Nanobody variants against an Alkalibacillus AMP-binding enzyme domain

The surface this nanobody covers is a patch of strands and loops bordered by a helix, mixing acidic, basic and nonpolar side chains. It belongs to the target, an AMP-binding enzyme C-terminal domain-containing protein from Alkalibacillus.

Target sequence: MQQNEQLPETYQIESLITDHEQVVDAKVITIPHPEKGELIVAWVIANDSALTKEEIVKYCDRSNDISTPNYVLFTDEFPTTPSGKIQKIRLKEKALELINE

Starting nanobody (VHH): EVQVVESGGGLVQPGGSLRLSCAASGFSASFIVYRIGWYRQAPGNQHERVAIINNKGTTAYPDSVKGRFTISRDNAKNTGYLQMNSLKSEDTAVYYCATRLSSRYGDSWRYWGQGTQVTVSS

In silico complex, binder last:
């Protein structure tokens, strides 16, 4: 089933962002947008409070093959289910709250 | 079944040191231990993150432990370590290890250990 499927672009963006020396972890989600179809939101755990959204976006721009995030949001940890699965739906909900300004 | 097991806790005087270990097992080779983290909880408080390290060696610490605690990992053994130096009474807590396992398709899970008690008292 999983053989022969291309990696989702969100995973490719996660991998690119986590290659950054100041990034410990990242999870990438999309949210709907009336004009653009989807906005790409990167949730980032950083090792340095001085790391900026602009630095992450600039880092992603060095790749020609994948989209760059529309938004970068910082957090200390990601939400999980009781069984431990990382809950991207919760990250989407929180992103909508924060971006709704 | 995925298991995360902490060890190395105990009683130590202020200014002392302890080294905690965290071993992860029980998962297929198609997953990797992407991140290992240490968290602590004192009675009546929420969990506080005290150290994390990803599979490339990037680390993060809060100011309360920066310079005193050092996280490291041995990827071949799926084991993480927390070296705690210059311990203070406020470091007294149950310390939990958490691991993030990731598939190559972006799915991931976080698993917690049972905790190990660290007590700093004169």
């Amino acid at each position: 089933m999983q053989q022969n499927e291309q990696l989702p672009e969100t995973y490719q963006i996660e991998s690119l962002i986590t290659d950054h020396e100041q990034v410990v972890d990242a999870k990438v989600i999309t949210i709907p947008h009336p004009e653009k179809g989807e906005l790409i939101v990167a949730w980032v755990i950083a090792n340095d409070s001085a790391l900026t959204k602009e630095e992450i976006v600039k880092y992603c721009d060095r790749s020609n093959d994948i989209s760059t995030p529309n938004y970068v949001l910082f957090t200390d940890e990601f939400p999980t289910t009781p069984s431990g699965k990382i809950q991207k739906i919760r990250l989407k909900e929180k992103a909508l709250e924060l971006i709704n300004e | 079944e995925v298991q995360v097991v902490e060890s190395g806790g105990g009683l130590v005087q202020p200014g002392g040191s302890l080294r905690l270990s965290c071993a992860a097992s029980g998962f297929s080779a198609s997953f990797i231990v992407y991140r290992i983290g240490w968290y602590r909880q004192a009675p009546g408080n929420q969990h506080e993150r005290v150290a994390i390290i990803n599979n490339k060696g990037t680390t993060a610490y809060p100011d309360s432990v920066k310079g005193r605690f050092t996280i490291s990992r041995d990827n071949a053994k799926n084991t993480g370590y927390l070296q705690m130096n210059s311990l203070k009474s406020e470091d007294t807590a149950v310390y939990y290890c958490a691991t993030r396992l990731s598939s190559r398709y972006g799915d991931s899970w976080r698993y917690w250990g049972q905790g190990t008690q660290v007590t700093v008292s004169s």

All structures and outcomes here are computed predictions, and real binding may differ. Numbering is sequential along each chain and follows no antibody scheme. Each step mutates the binder and is compared with the reference, the best design so far, which is initially the starting nanobody.

Problem 1. Is S102R/S103N a good idea or a bad idea for binding?

Solution. A bad idea: predicted binding drops sharply. In the binder's CDR3, Ser102 has no lasting contact and Ser103 only grazes target Tyr11. The variant cannot be placed reliably on the target, and those sparse contacts do not explain why.

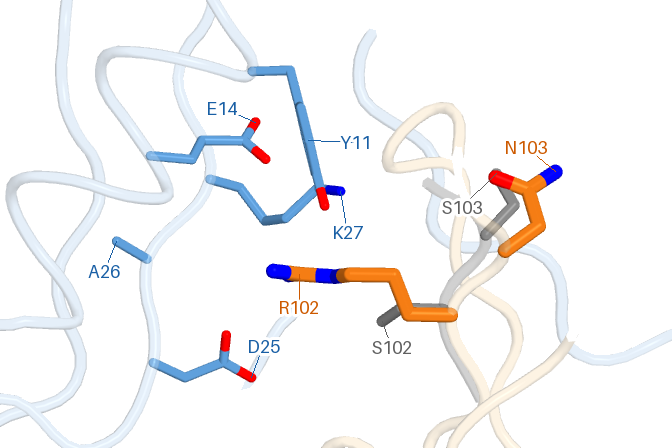
S102R/S103N overlaid on the reference pose near target Tyr11, Asp25 and Lys27, with old side chains gray, new ones orange and target residues blue. The close-ups each come from a single predicted structure, whose polar contacts are dashed; the discussion ignores those that don't recur across predictions.

Problem 2. Identify the impact of G106Y/W109T on binding strength.

Solution. Predicted binding strength decreases greatly. In the reference CDR3, the Gly106 backbone hydrogen-bonds to target Lys27, and Trp109 rests against target Gly84 and Lys85. No dependable binding mode remains. Added bulk at 106, the missing ring at 109, or both could be responsible.

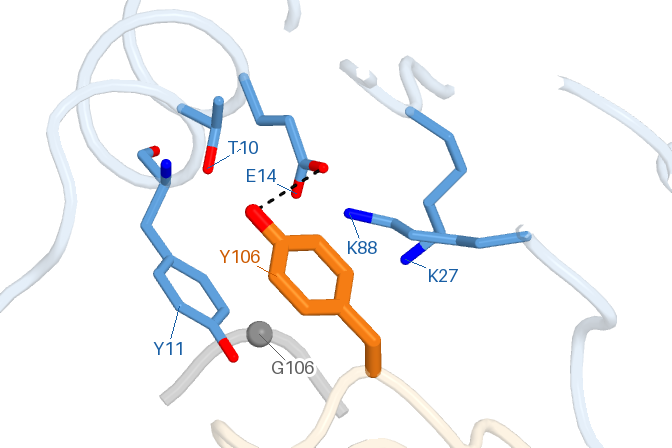
G106Y near target Tyr11, Glu14 and Lys27.

Problem 3. What's the binding verdict on Y34N/R104K?

Solution. Unfavorable: much weaker binding is expected, and the pose becomes uncertain. Tyr34 in CDR1 lies against target Thr18 and Asp25 and hydrogen-bonds to the Val24 backbone, while Arg104 in CDR3 only brushes target Leu7 and Tyr11. Losing the ring is a plausible cause, though neither mutation is tested alone.

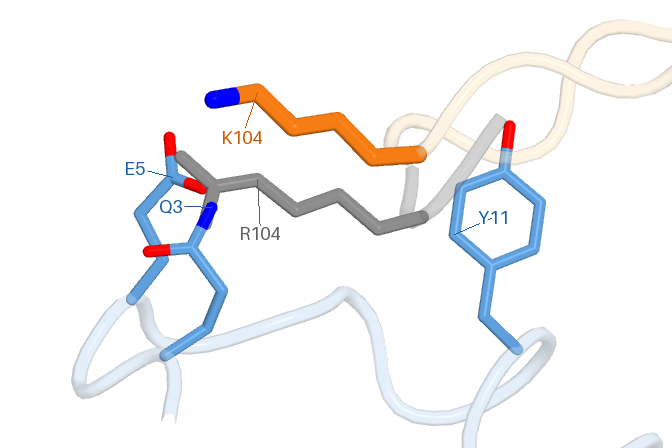
R104K near target Gln3, Glu5 and Tyr11.

Problem 4. State how T58S/W109S alters the interaction between binder and target.

Solution. The modelled interaction is greatly diminished, with no convincing pose. Thr58 in CDR2 normally touches target Val24 and Asn47, and binder Trp109 covers target Gly84 and Lys85. Two small serines probably offer too little packing surface.

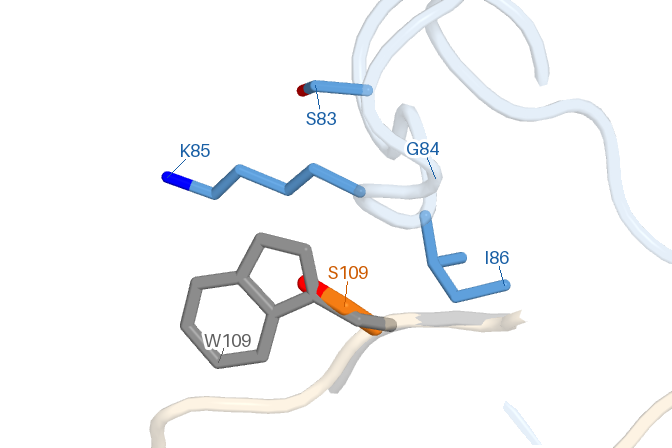
W109S overlaid on the reference pose near target Gly84 and Lys85.

Problem 5. Y34F: good idea or bad idea for binding?

Solution. Good idea: predicted affinity rises greatly. Removing the hydroxyl costs this CDR1 residue its hydrogen bond to target Val24, but the ring stays against Thr18 and Asp25. Elsewhere, binder Arg100 gains contact with target Ile86, and binder Gly106 loses its bond to target Lys27. Perhaps the hydroxyl's bond does not repay the cost of shedding water. This variant becomes the reference.

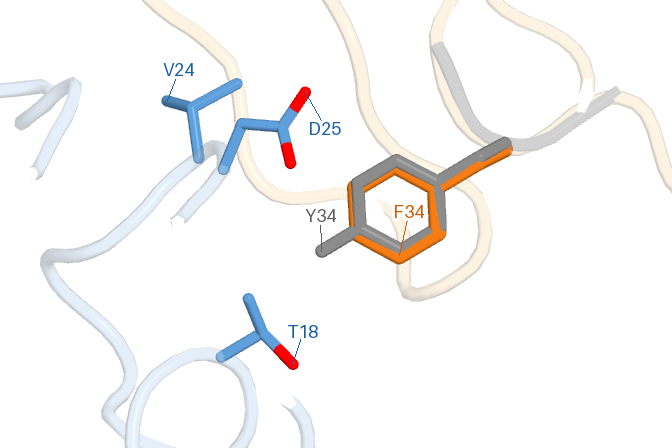
Y34F beside target Thr18, Val24 and Asp25.

Problem 6. Identify the impact of F34Y/T58V on binding strength.

Solution. Computed binding strength decreases steeply, and the binder has no clear placement. The hydroxyl returns to the ring facing target Thr18 and Asp25, while binder position 58 loses its own near target Val24 and Asn47. Given step 5, the return to tyrosine probably contributes.

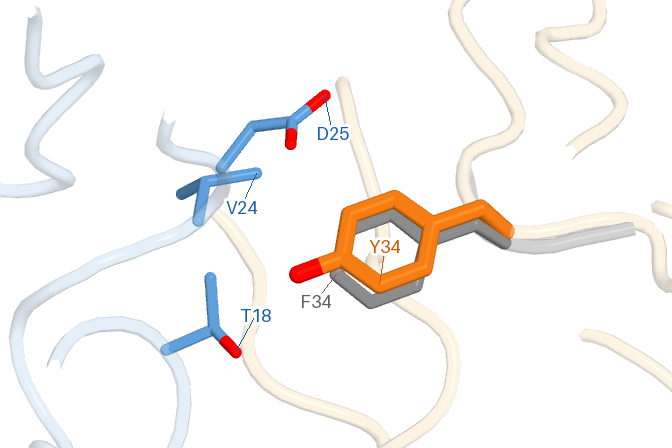
F34Y overlaid on the reference pose beside target Thr18, Val24 and Asp25.

Problem 7. What's the binding verdict on F34L/T59L?

Solution. Unfavorable: predicted binding is far weaker. Binder Leu34 fails to keep the ring's contacts with target Thr18 and Asp25. In CDR2, Thr59 skims target Asn47, and Leu59 only skims that residue and Val24. Gains elsewhere, including a salt bridge from binder Arg49 to target Asp76, do not compensate. Position 34 seems to need a ring's reach as well as nonpolar character.

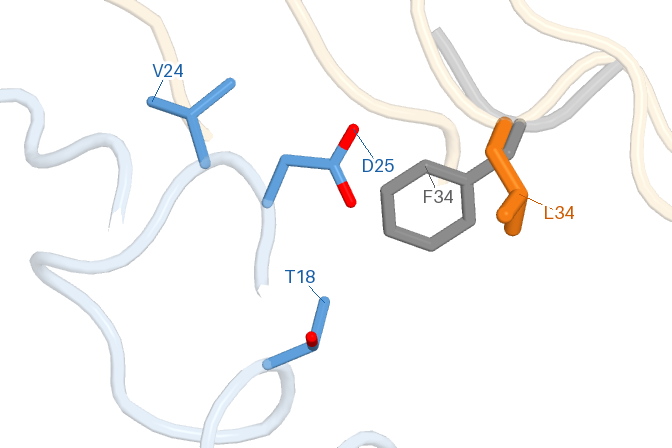
F34L with target Thr18, Val24 and Asp25.

Problem 8. State how N54M alters the interaction.

Solution. The predicted interaction is severely diminished, leaving no reliable pose. Asn54 in CDR2 hydrogen-bonds to the backbone of target Val23 and Val24 and nestles against Val24. Methionine lacks the amide that makes these bonds, which likely explains the loss.

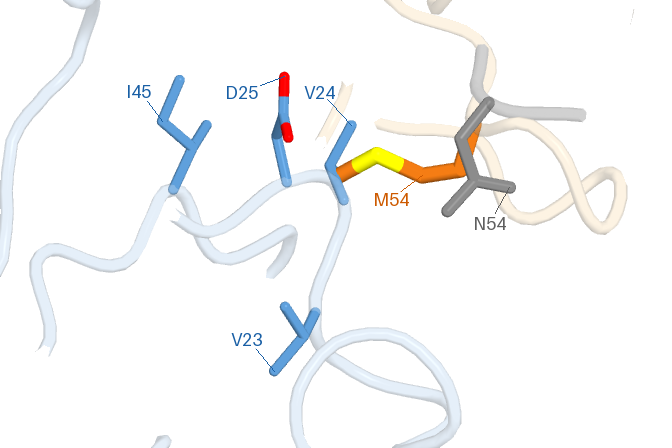
N54M overlaid on the reference pose near target Val23 and Val24.

Problem 9. Is R100I/S103N a good idea or a bad idea?

Solution. A good idea: predicted affinity rises. Arg100 in CDR3 forms a salt bridge with target Asp25 but also sits near the positive Lys27. Isoleucine gives up both attraction and repulsion while keeping contact with target Ile86, and binder Gly106 regains its bond to Lys27. Binder position 103 makes no stable contact either way. Relief of charge repulsion may be the benefit, and both mutations enter the reference.

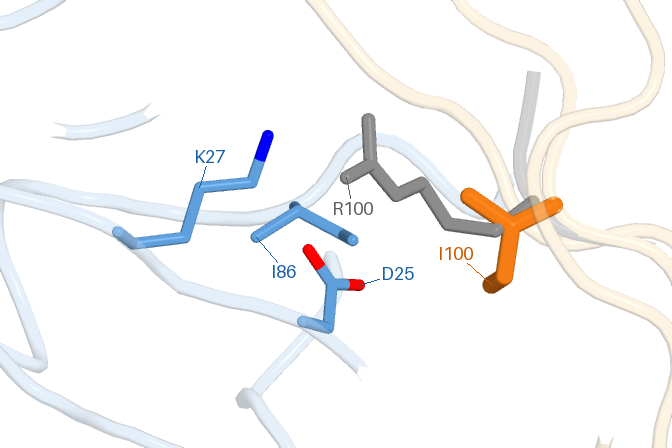
R100I among target Asp25, Lys27 and Ile86.

Problem 10. Identify the impact of D107F on binding strength.

Solution. Binding strength is expected to decrease greatly. Asp107 in CDR3 hardly reaches target Tyr11 and Lys85, whereas phenylalanine leans on Lys85, so the contacts do not account for the drop. Aspartate may support the loop's shape or offset nearby positive charge.

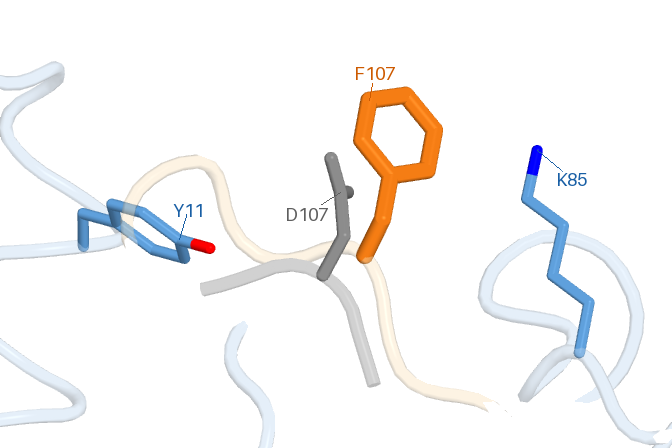
D107F near target Tyr11 and Lys85.

Problem 11. What's the binding verdict on R35A/S102R?

Solution. Favorable: stronger binding is predicted. Replacing Arg35 in CDR1 removes its contact with target Val24 and its salt bridge to Asp25. Binder position 102, previously idle, takes over that bridge despite lying near target Lys27, and binder Phe34 now touches Val24. Arg102 also appears in the much poorer variant of step 1, where binder Arg35 and Arg100 may crowd it with positive charge. Both mutations are carried forward.

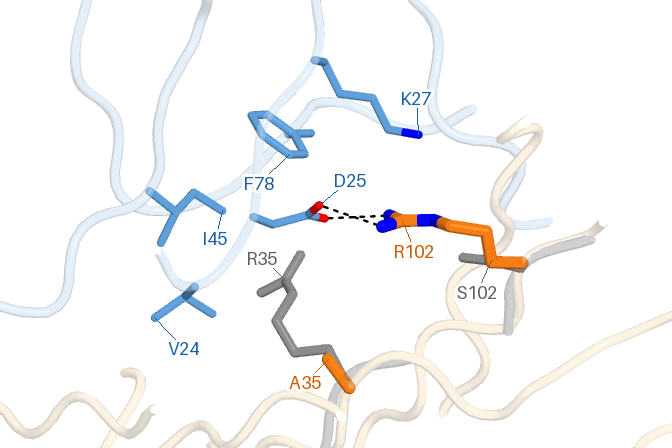
R35A/S102R near target Val24, Asp25 and Lys27.

Problem 12. State how A60R/S108G alters the interaction.

Solution. The computed interaction is strongly diminished. Position 60 in CDR2 trades contact with target Asn47 for a hydrogen bond to the Ala46 backbone and a salt bridge to Asp76. In CDR3, Gly108 keeps the backbone bond to target Ile86 but loses serine's packing there and its hydrogen bond to Lys27. Binder Tyr39 gains a bond to target Glu77, while binder Phe34 leaves target Val24. A looser CDR3 or a bulky arginine may outweigh the new polar contacts.

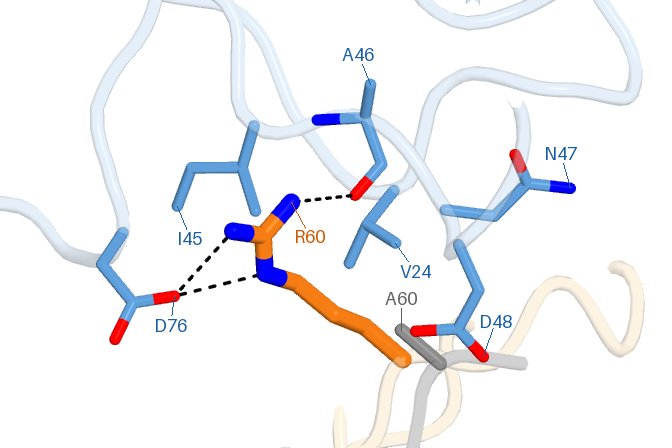
A60R near target Ala46, Asn47 and Asp76.

Problem 13. W109M/Y111D: good idea or bad idea for binding?

Solution. Bad idea: modelled binding drops a long way. In CDR3, Met109 only grazes target Gly84 and Lys85, which tryptophan covers, and Asp111 loses tyrosine's faint contact with target Ser83. Binder Phe34 also slips off target Val24. A flexible chain may be a poor substitute for a flat ring, though either mutation could contribute.

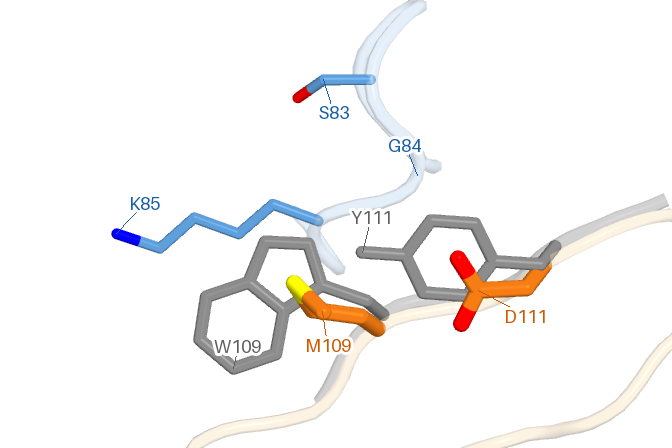
W109M/Y111D beside target Ser83, Gly84 and Lys85.

Problem 14. Identify the impact of W109Y on binding strength.

Solution. Predicted binding strength is essentially unaffected. Tyrosine lies against target Gly84 and Lys85 as tryptophan does, suggesting that either aromatic face suits this target loop. The reference keeps Trp109.

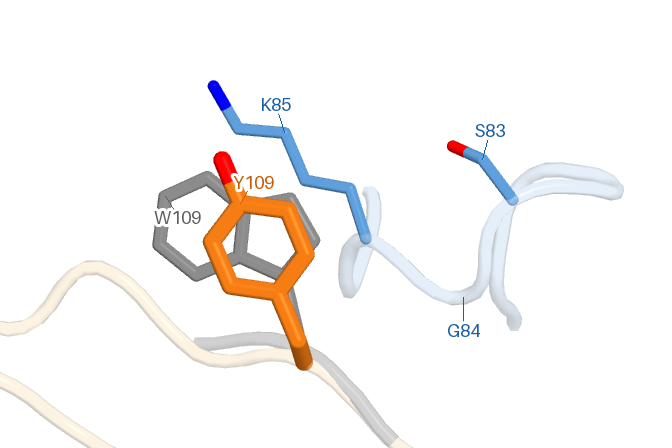
W109Y beside target Ser83, Gly84 and Lys85.

Problem 15. What's the binding verdict on F34N/R110L?

Solution. Unfavorable: far weaker binding is predicted. Binder Asn34 exchanges the ring's packing against target Thr18, Val24 and Asp25 for a hydrogen bond to Asp25, and binder Arg102 loses its salt bridge there. In CDR3, Leu110 still touches target Thr80 and bonds to Gly84 through the backbone, but cannot replace arginine's salt bridge to Glu77. Losses at either site could explain the result.

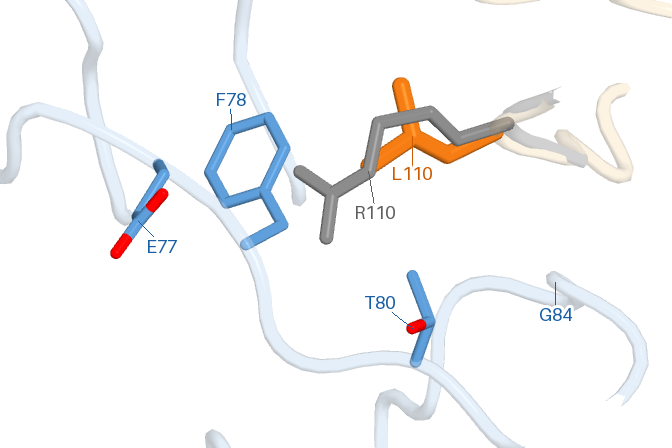
R110L near target Glu77, Thr80 and Gly84.

Problem 16. State how G106F/R110T alters the interaction.

Solution. The interaction is expected to be much diminished. Binder Phe106 keeps the backbone bond to target Lys27 and adds packing against Leu7, Tyr11 and Ser15. Binder Thr110 retains the backbone bond to target Gly84 but loses Thr80 and the Glu77 salt bridge, although binder His47 now touches that glutamate. Together with step 15, this suggests that Arg110 matters, without isolating it.

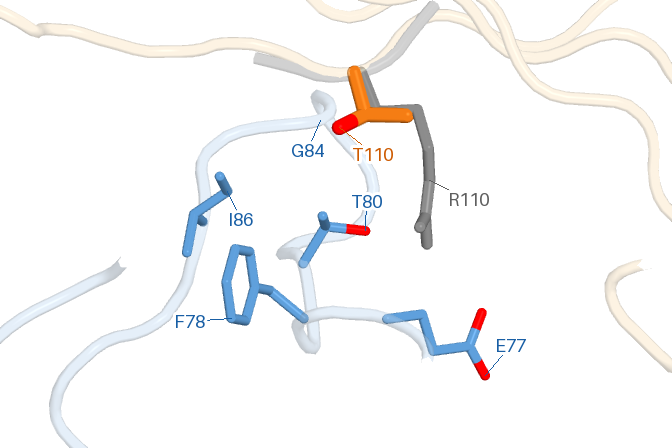
R110T near target Glu77, Thr80 and Gly84.

Problem 17. Is T58V/N103S a good idea or a bad idea?

Solution. Neither, really: predicted binding holds steady. Binder Val58 loses threonine's hydrogen bond to the target Glu21 backbone and its contact with Gln22, but fits against Glu21, Val23, Val24 and Asn47. Binder position 103 stays uninvolved, and binder Arg110 gains a hydrogen bond to target Thr80. Valine's similar branched shape may be enough. The reference is unchanged.

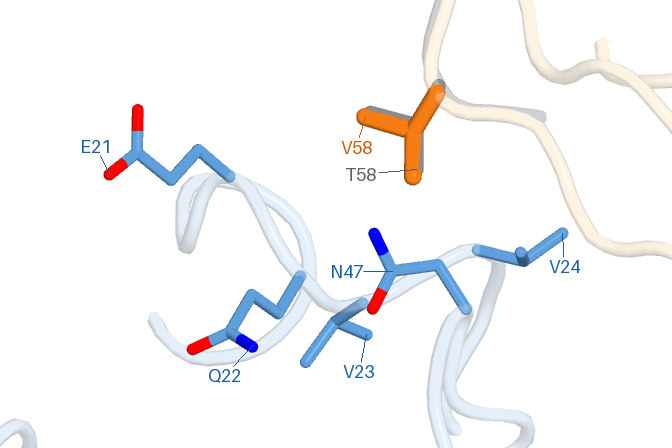
T58V among target Glu21, Gln22, Val24 and Asn47.

Problem 18. Identify the impact of N54Y/K56S on binding strength.

Solution. Modelled binding strength decreases sharply, and no trustworthy pose emerges. In the reference CDR2, Asn54 hydrogen-bonds to the target backbone at Val23 and Val24, and Lys56 does so at Thr18 and Asp19. Tyrosine may be too bulky, and serine too short, to preserve these bonds.

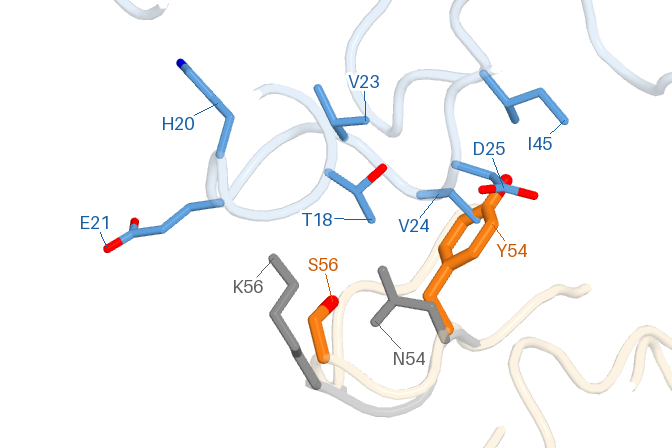
N54Y/K56S overlaid on the reference pose near target Thr18, Val23 and Val24.

Problem 19. What's the binding verdict on N54P/S108T?

Solution. Unfavorable: computed binding is much weaker, with the binder's placement unresolved. Proline cannot reproduce the bonds from binder Asn54 to target Val23 and Val24. Threonine adds a methyl group where binder Ser108 meets target Lys27 and Ile86. Step 8 makes the loss of asparagine a likely factor, but crowding at 108 is also possible.

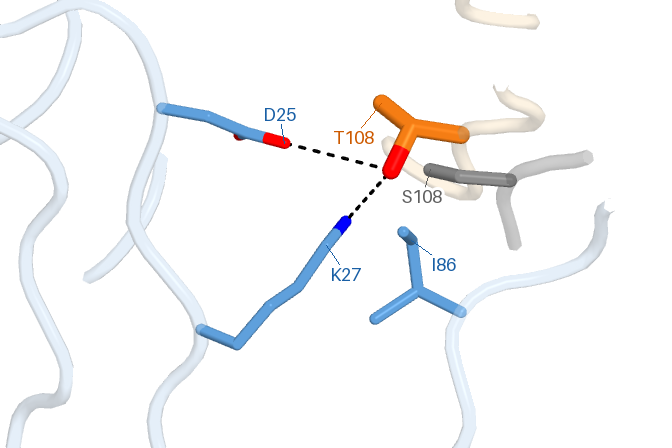
S108T near target Asp25, Lys27 and Ile86.

The best design in the series is the reference from step 11, which carries Y34F/R35A/R100I/S102R/S103N. It ranks far above the start in predicted binding, and its interface is modelled with confidence.

Final sequence: EVQVVESGGGLVQPGGSLRLSCAASGFSASFIVFAIGWYRQAPGNQHERVAIINNKGTTAYPDSVKGRFTISRDNAKNTGYLQMNSLKSEDTAVYYCATILRNRYGDSWRYWGQGTQVTVSS

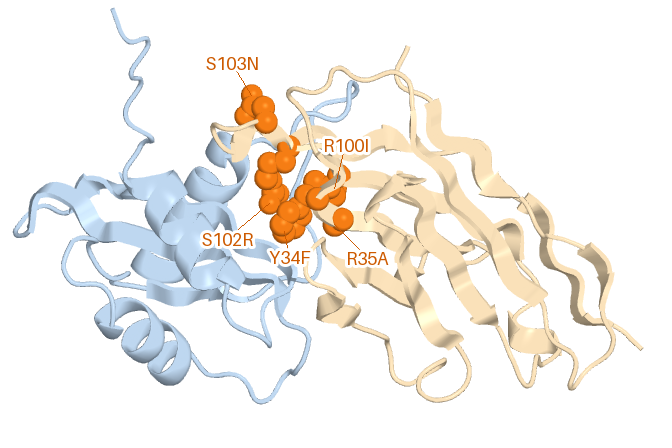
The whole final complex, with the target pale blue, the binder pale orange and side chains that differ from the start as orange spheres.

The predictions favor a binder that holds two regions of this target. Around target Val24 and Asp25, they favor phenylalanine at binder position 34 and a backbone-bonding asparagine at 54, supported by binder Ile52, Lys56 and a branched threonine or valine at 58. They also prefer a single arginine pairing with target Asp25, here from position 102, alongside nonpolar residues at 35 and 100.

Along the target stretch from Glu77 to Ile86, they favor a CDR3 with serine at 108, tryptophan or tyrosine at 109, and arginine at 110 to pair with target Glu77. Binder Asp107 is worth keeping despite its slight contact.

The predictions argue against restoring the hydroxyl at 34, replacing the amide at 54 or placing phenylalanine at 107. Less certainly, because the evidence comes from paired mutations, they also argue against removing the rings at 34 and 109, the serine at 108 or the charge at 110, even when new contacts appear elsewhere.